# A minibinder along the edge of a bacterial β-sheet

The starting design is a 64-residue minibinder that lays a short strand and a helix against its target, a DUF4830 domain-containing protein from Paenibacillus. Every structure and binding outcome here is predicted from a model of the interface, not measured.

Target sequence: MKLKLFFIFMLVILVGCNEQKDEIVTELHKEQHINYLKDYGWSIDRFASDFKYAASSLESFKSHVNDIEELGQVDLAPYFDKEVIETGYILQEKTMTYNKIVGYILESDDEIIGGYLEFNHEAEQEDGTLEIDQTEISPMLHRKELGSNYPR

Starting design: MEFEVDPSIDPNDPEAIAAIRKVLRENPDDPDGIAKGLRRAFARYGSRKPYRIRIRDILEERIR

Predicted starting complex, target first:
């Protein structure tokens, strides 16, 4: 209950409106994300996080920006002076090599500006801890394109 | 470094919190290393329950 109110409260603060608008905004963003990923054949397992980059701060993440632009094929340059929200979802689907796939959606001004995939292999170490030991980043691919020119 | 993160991390999960602190400790003043490490920790330790932790609050506890 308190954690639900906290999440909704943060969205209400951004909108600065009554609770009806907060719930509508929250539903639209989730529905938009579900539909975006579903159009590429992906299903959300759970929300992982959102990274909220303040205006003019995204550019300081140079290696991350390069990976998104070069490997994810999302052009971020038009948005460096804007707030960017990067939302990550653990996907239900897995490949032969990758057992933890994350779909990332990038937004600015309440519009989706692009998305990309992060393929992870999570393996149990000798001490019983889990660790990601292999990662690949790709453009937002339709799930049916896997195994052709992209991570298997 | 000017970003906020709202992970689905249970703040009472000592392994999750330790993993986050390890990322912050190992990547001082390195936004790329922090972002990469946090994304891996969130993928590994994420809860299905909605929680909020501000990494800024954890980062401030690592005053240098």

The binder's strand and its flanking residues pair, backbone to backbone, with target Ala48, Asp50, Lys52 and Ala54. Binder Phe3 rests on an aromatic patch formed by target Phe51, Tyr53 and Phe61. From the binder's second helix, Asp32 hydrogen bonds to the backbone of a target helix, while Arg39 reaches target Glu86 and Glu118.

Each trial makes replacements in the baseline, the best binder so far. They carry forward only if the prediction improves.

## The strand and its supporting loop and helix

Q: What happens in trial 1, with Arg48 to Asn and Tyr51 to Val in the loop after the second helix?

A: Computed binding goes down. Binder Arg48 forms a salt bridge with target Asp45 that neutral Asn cannot, while binder Tyr51 has no stable target contact. The variant cannot be placed reliably, so the cause remains open.

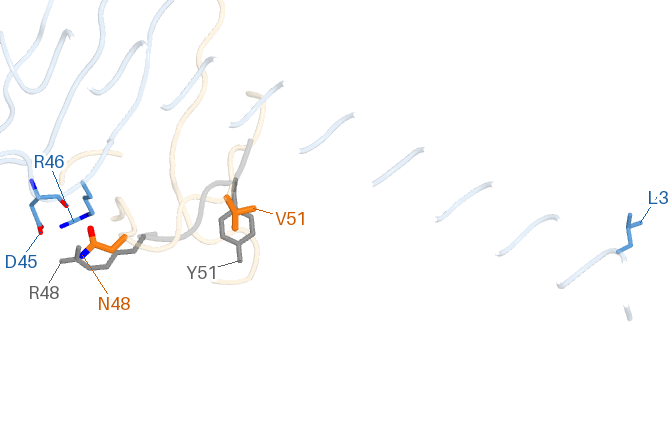
Arg48 to Asn and Tyr51 to Val with target Asp45 and Arg46, showing old side chains in gray, new ones in orange and target residues in blue. Throughout, dashed lines are the polar contacts of just the one model drawn; the description keeps to bonds found in a majority of the models.

Q: Trial 2 changes Arg39 to Tyr and Arg44 to Lys in the second helix. How does it fare?

A: The pair is expected to reduce affinity, and its docking is uncertain. In the baseline, Arg44 leans on target Leu130, and Arg39 supplements its salt bridges with hydrogen bonds to target His64, Tyr104 and Tyr116. Uncharged Tyr probably cannot sustain that network, though neither replacement is tested alone.

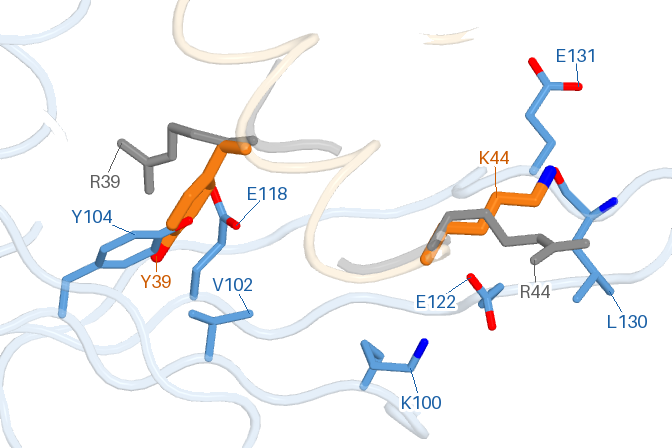
Arg39 to Tyr and Arg44 to Lys, overlaid on the baseline pose, with target Tyr104, Glu118 and Leu130.

Q: What does Asp6 to Arg, in the strand, do in trial 3?

A: Computed binding goes up sharply, making this the baseline. Binder Asp6 forms a salt bridge with target Lys52 but sits near the like charge of target Asp50. Arg keeps the backbone bond to Asp50, lies against it and forms a salt bridge with it. That charge match plausibly helps in this version of the binder.

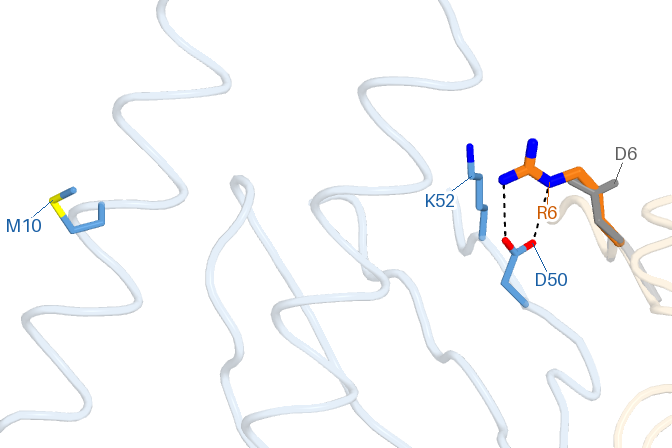
Asp6 to Arg with target Asp50 and Lys52.

Q: And trial 4, with the loop replacements Glu2 to His and Tyr51 to Thr?

A: Predicted affinity falls steeply. The backbone of binder Glu2 bonds to target Ala54 and Ser57, and binder Tyr51 grazes target Phe47. No trustworthy pose emerges to explain the loss. As in trial 1, Tyr51 is removed, so it may support the binder's own structure.

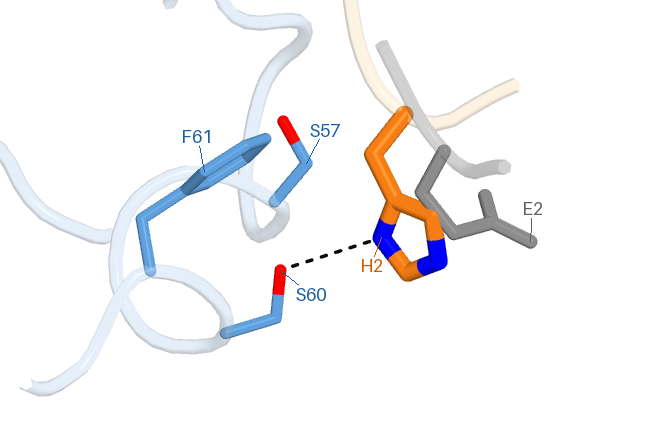
Glu2 to His with target Ser57, Ser60 and Phe61.

Q: Trial 5 makes Val5 to Ala and Pro7 to Ala in the strand. What follows?

A: Computed binding goes up, and both are kept. Binder Ala5 still meets target Phe51, and Ala7, like Pro, only brushes target Phe47 through Ser49. Elsewhere, binder Lys36 gains a hydrogen bond to target Ser63. Removing proline may ease the strand's geometry, but the local contacts offer no explanation.

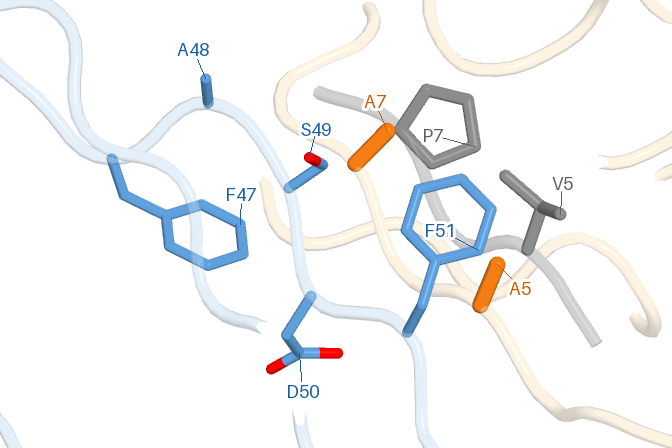
Val5 to Ala and Pro7 to Ala with target Phe47 through Phe51.

Q: What about trial 6, with Ser47 to Pro in a loop and Leu59 to Arg in the third helix?

A: These are expected to reduce affinity greatly, and the model finds no dependable placement. Binder Ser47 only skims target Arg46, and Leu59 has no lasting target contact. A constrained loop or a charge in place of leucine could disturb the fold.

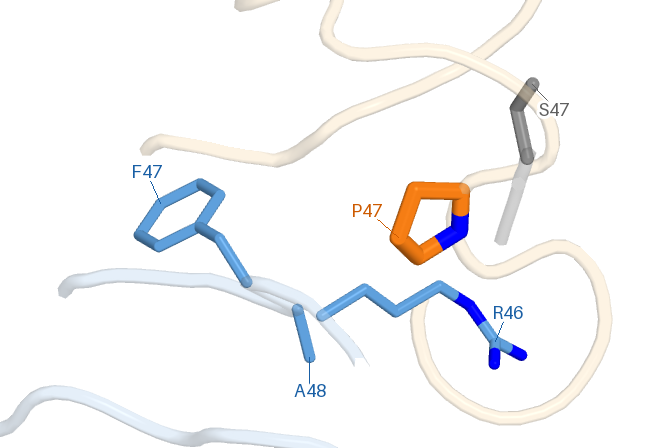
Ser47 to Pro, overlaid on the baseline pose, with target Arg46, Phe47 and Ala48.

## Around the aromatic patch

Q: Trial 7 changes loops near both ends, Glu2 to Pro and Glu61 to Gly. What is the result?

A: A large rise in computed binding sets a new baseline. Binder Pro2 preserves the backbone bonds and shifts its packing from target Ser57 to Phe61, a suitable partner for a nonpolar ring. Binder Asp32 also picks up contacts with target Lys62. Binder position 61 has no consistent contact either way, though Gly could contribute indirectly.

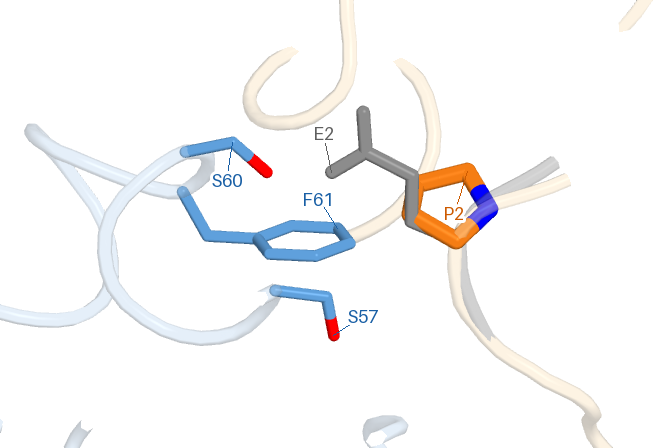
Glu2 to Pro with target Ser57, Ser60 and Phe61.

Q: How do Pro31 to Lys and Phe42 to Ser, in the second helix, perform in trial 8?

A: Computed binding drops. Binder Lys31 adds a hydrogen bond to target Ser60, but small Ser42 loses the ring's packing against target Ser49 and Phe51. Binder Arg39 also lets go of target Glu86 and Tyr116. These losses may outweigh the new bond.

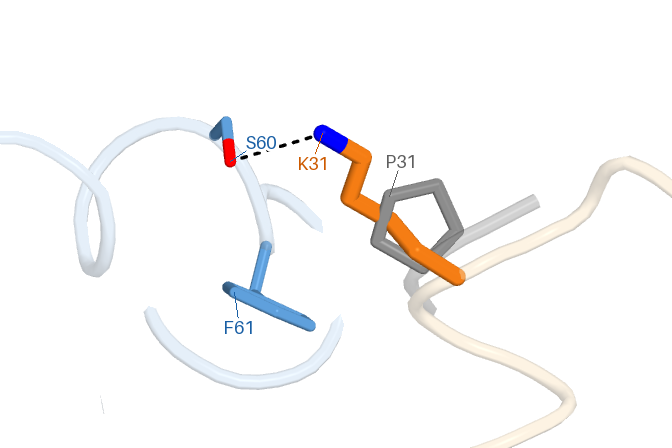
Pro31 to Lys with target Ser60 and Phe61.

Q: Trial 9 pairs Glu4 to Thr in the strand with Ser8 to Met just beyond it. Does the prediction move?

A: Yes, predicted affinity declines. Both positions keep their backbone pairing, but binder position 8 stops packing against target Ala48, and binder Asp32 loses its bond to target Lys62. Either change might contribute.

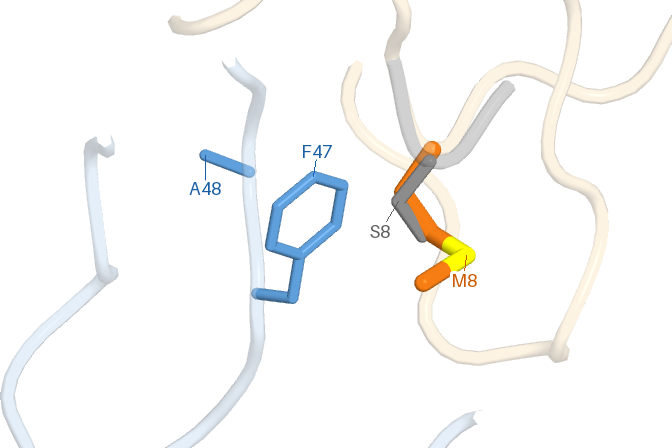
Ser8 to Met with target Phe47 and Ala48.

Q: What comes of trial 10, with Leu38 to Tyr in the second helix and Gly46 to Gln in the following loop?

A: Computed binding holds about level, so the baseline stands. Binder Tyr38 meets target Phe51 as Leu does, and Gln46 reaches target Ile90. Losses elsewhere, including binder Asp32's hold on target Lys62, may offset the added contact.

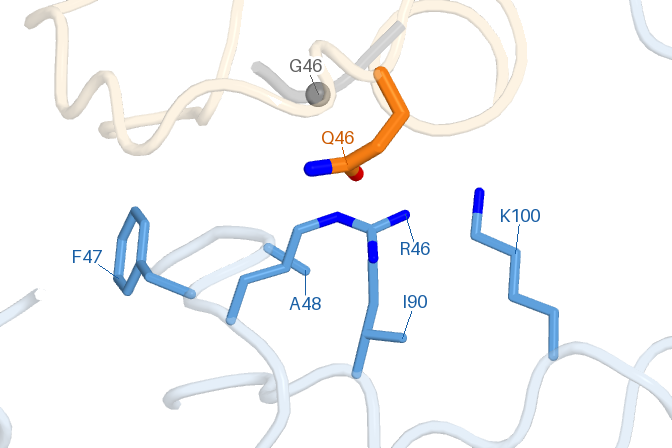
Gly46 to Gln with target Arg46, Ile90 and Lys100.

Q: Trial 11 makes Phe3 to Tyr and Ala7 to Tyr in the strand. What is the effect?

A: The pair is expected to enhance affinity and joins the baseline. Binder Tyr7 turns a glancing contact into packing on target Ser49. Binder Tyr3 retains target Phe51 and Phe61 but leaves Tyr53, while binder Ala35 gains target Phe51 and His64. Fuller coverage of the sheet may help, though neither replacement can take sole credit.

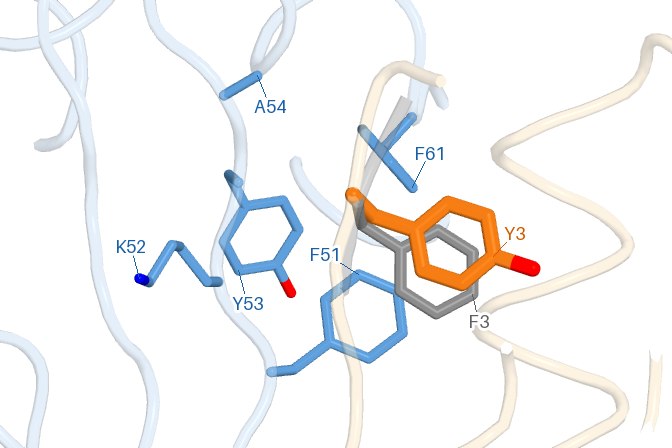
Phe3 to Tyr with target Phe51, Tyr53 and Phe61.

Q: Where does trial 12 land, with Glu4 to Asp in the strand and Pro31 to Val in the second helix?

A: Far below the baseline in computed binding, with no reliable bound arrangement. In the baseline, Glu4 pairs with target Lys52 and Pro31 sits on target Ser60 and Phe61. Asp generally suits strands poorly, and Val may start a helix less well than Pro, but both explanations are tentative.

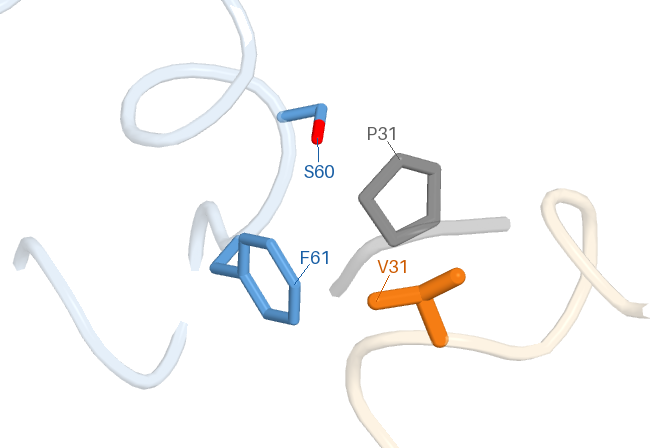
Pro31 to Val with target Ser60 and Phe61.

Q: Trial 13 combines Ala35 to Ser in the second helix with Arg48 to Glu in the loop. What changes?

A: Predicted affinity hardly moves, and neither is kept. Polar Ser35 retains target Phe61 but gives up Phe51 and His64. Binder Glu48 removes a like-charge pairing with target Arg46, so opposing effects may cancel.

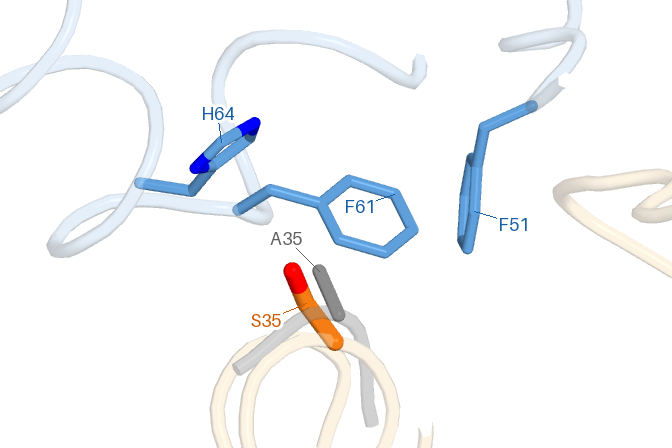
Ala35 to Ser with target Phe51, Phe61 and His64.

Q: What of Glu4 to Arg in the strand and Ala35 to Leu in the helix, in trial 14?

A: Computed binding is about the same, leaving the baseline in place. The larger Leu35 extends its packing to target Tyr53, while binder Arg4 keeps its backbone bond but brings positive charge near target Lys52. A gain may be masking a cost.

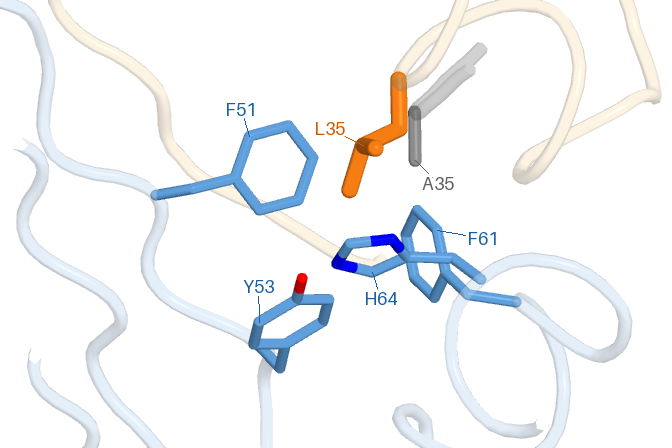
Ala35 to Leu with target Phe51, Tyr53, Phe61 and His64.

## Along the sheet edge

Q: Trial 15 restores a starting strand residue with Arg6 to Asp. How does it compare?

A: Predicted affinity is essentially unchanged, and Arg6 stays. Asp keeps the backbone pairing with target Asp50 but trades the salt bridge for a like-charge approach. Given trial 3, the value of this charge seems to depend on the surrounding sequence. The contacts do not show why.

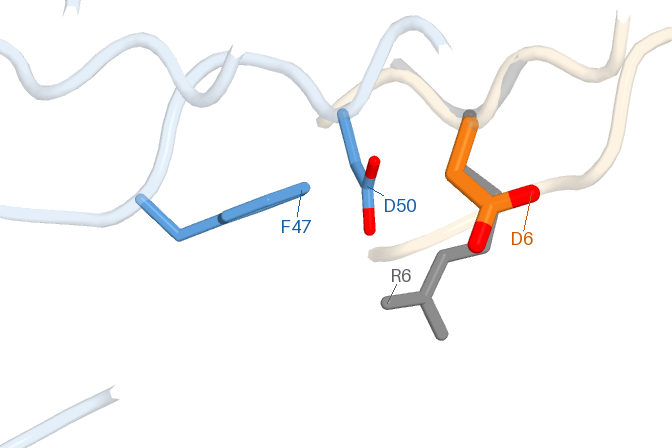
Arg6 to Asp with target Phe47 and Asp50.

Q: Next door, what does Tyr7 to Glu do in trial 16?

A: Computed binding goes down sharply. Where Tyr rests on target Ser49, Glu makes only faint contact, and binder Ala35 loses target His64. Lost ring packing may matter, as may added negative charge near target Asp50.

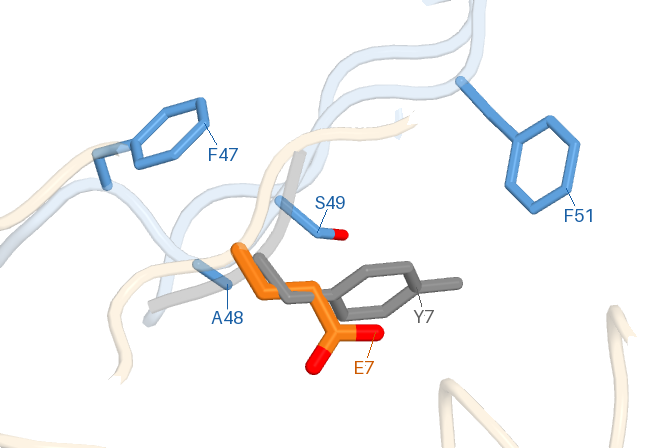
Tyr7 to Glu with target Phe47, Ala48, Ser49 and Phe51.

Q: Trial 17 makes the loop replacements Pro2 to Met and Pro50 to Lys. What results?

A: Expected affinity stays much the same, so neither carries forward. Binder Met2 keeps the backbone bonds and leans on target Ser57, while Lys50 loses a marginal contact with target Glu27. Proline appears dispensable at position 2 in this setting.

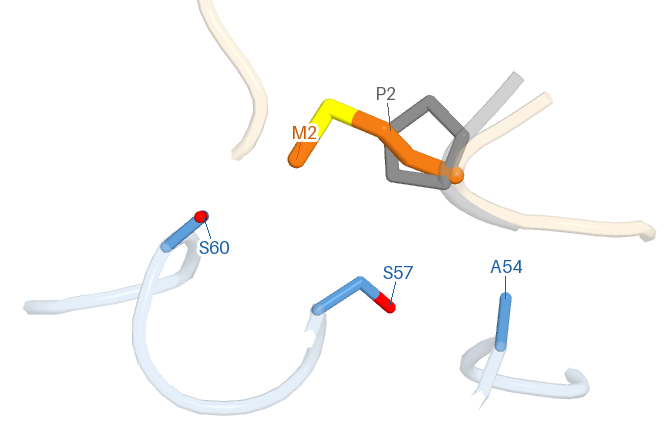
Pro2 to Met with target Ala54, Ser57 and Ser60.

## The whole interface

The best design comes from trial 11 and is predicted to bind far better than the start. Its net replacements are Glu2 to Pro, Phe3 to Tyr, Val5 to Ala, Asp6 to Arg, Pro7 to Tyr and Glu61 to Gly.

Final design: MPYEARYSIDPNDPEAIAAIRKVLRENPDDPDGIAKGLRRAFARYGSRKPYRIRIRDILEGRIR

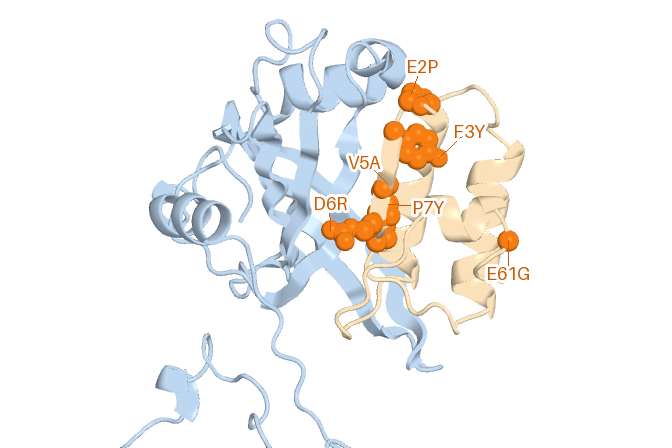
The final complex, with the target in pale blue, the binder in pale orange and side chains that differ from the start as orange spheres.

The predictions favor a binder whose positions 2, 4, 6 and 8 pair with the target's backbone from Ala54 to Ala48. Between them, they favor an aromatic ring at 3 against target Phe51 and Phe61, a small nonpolar residue at 5, and Tyr at 7 over target Ser49. Pro or Met appears acceptable at binder position 2. Arg at 6 complements target Asp50, although the best design tolerates Asp.

On the binder's helix, the favored designs keep Pro31 against target Phe61, Asp32 bonding to the target helix, Arg39 bridging to target Glu86 and Glu118, and Phe42 on the sheet. Position 35 appears more permissive.

The clearest thing the predictions disfavor is Glu at binder position 7. Paired replacements also suggest caution about removing binder Pro31, Arg39, Phe42 or Tyr51, and about changes that could upset the fold even where they scarcely meet the target.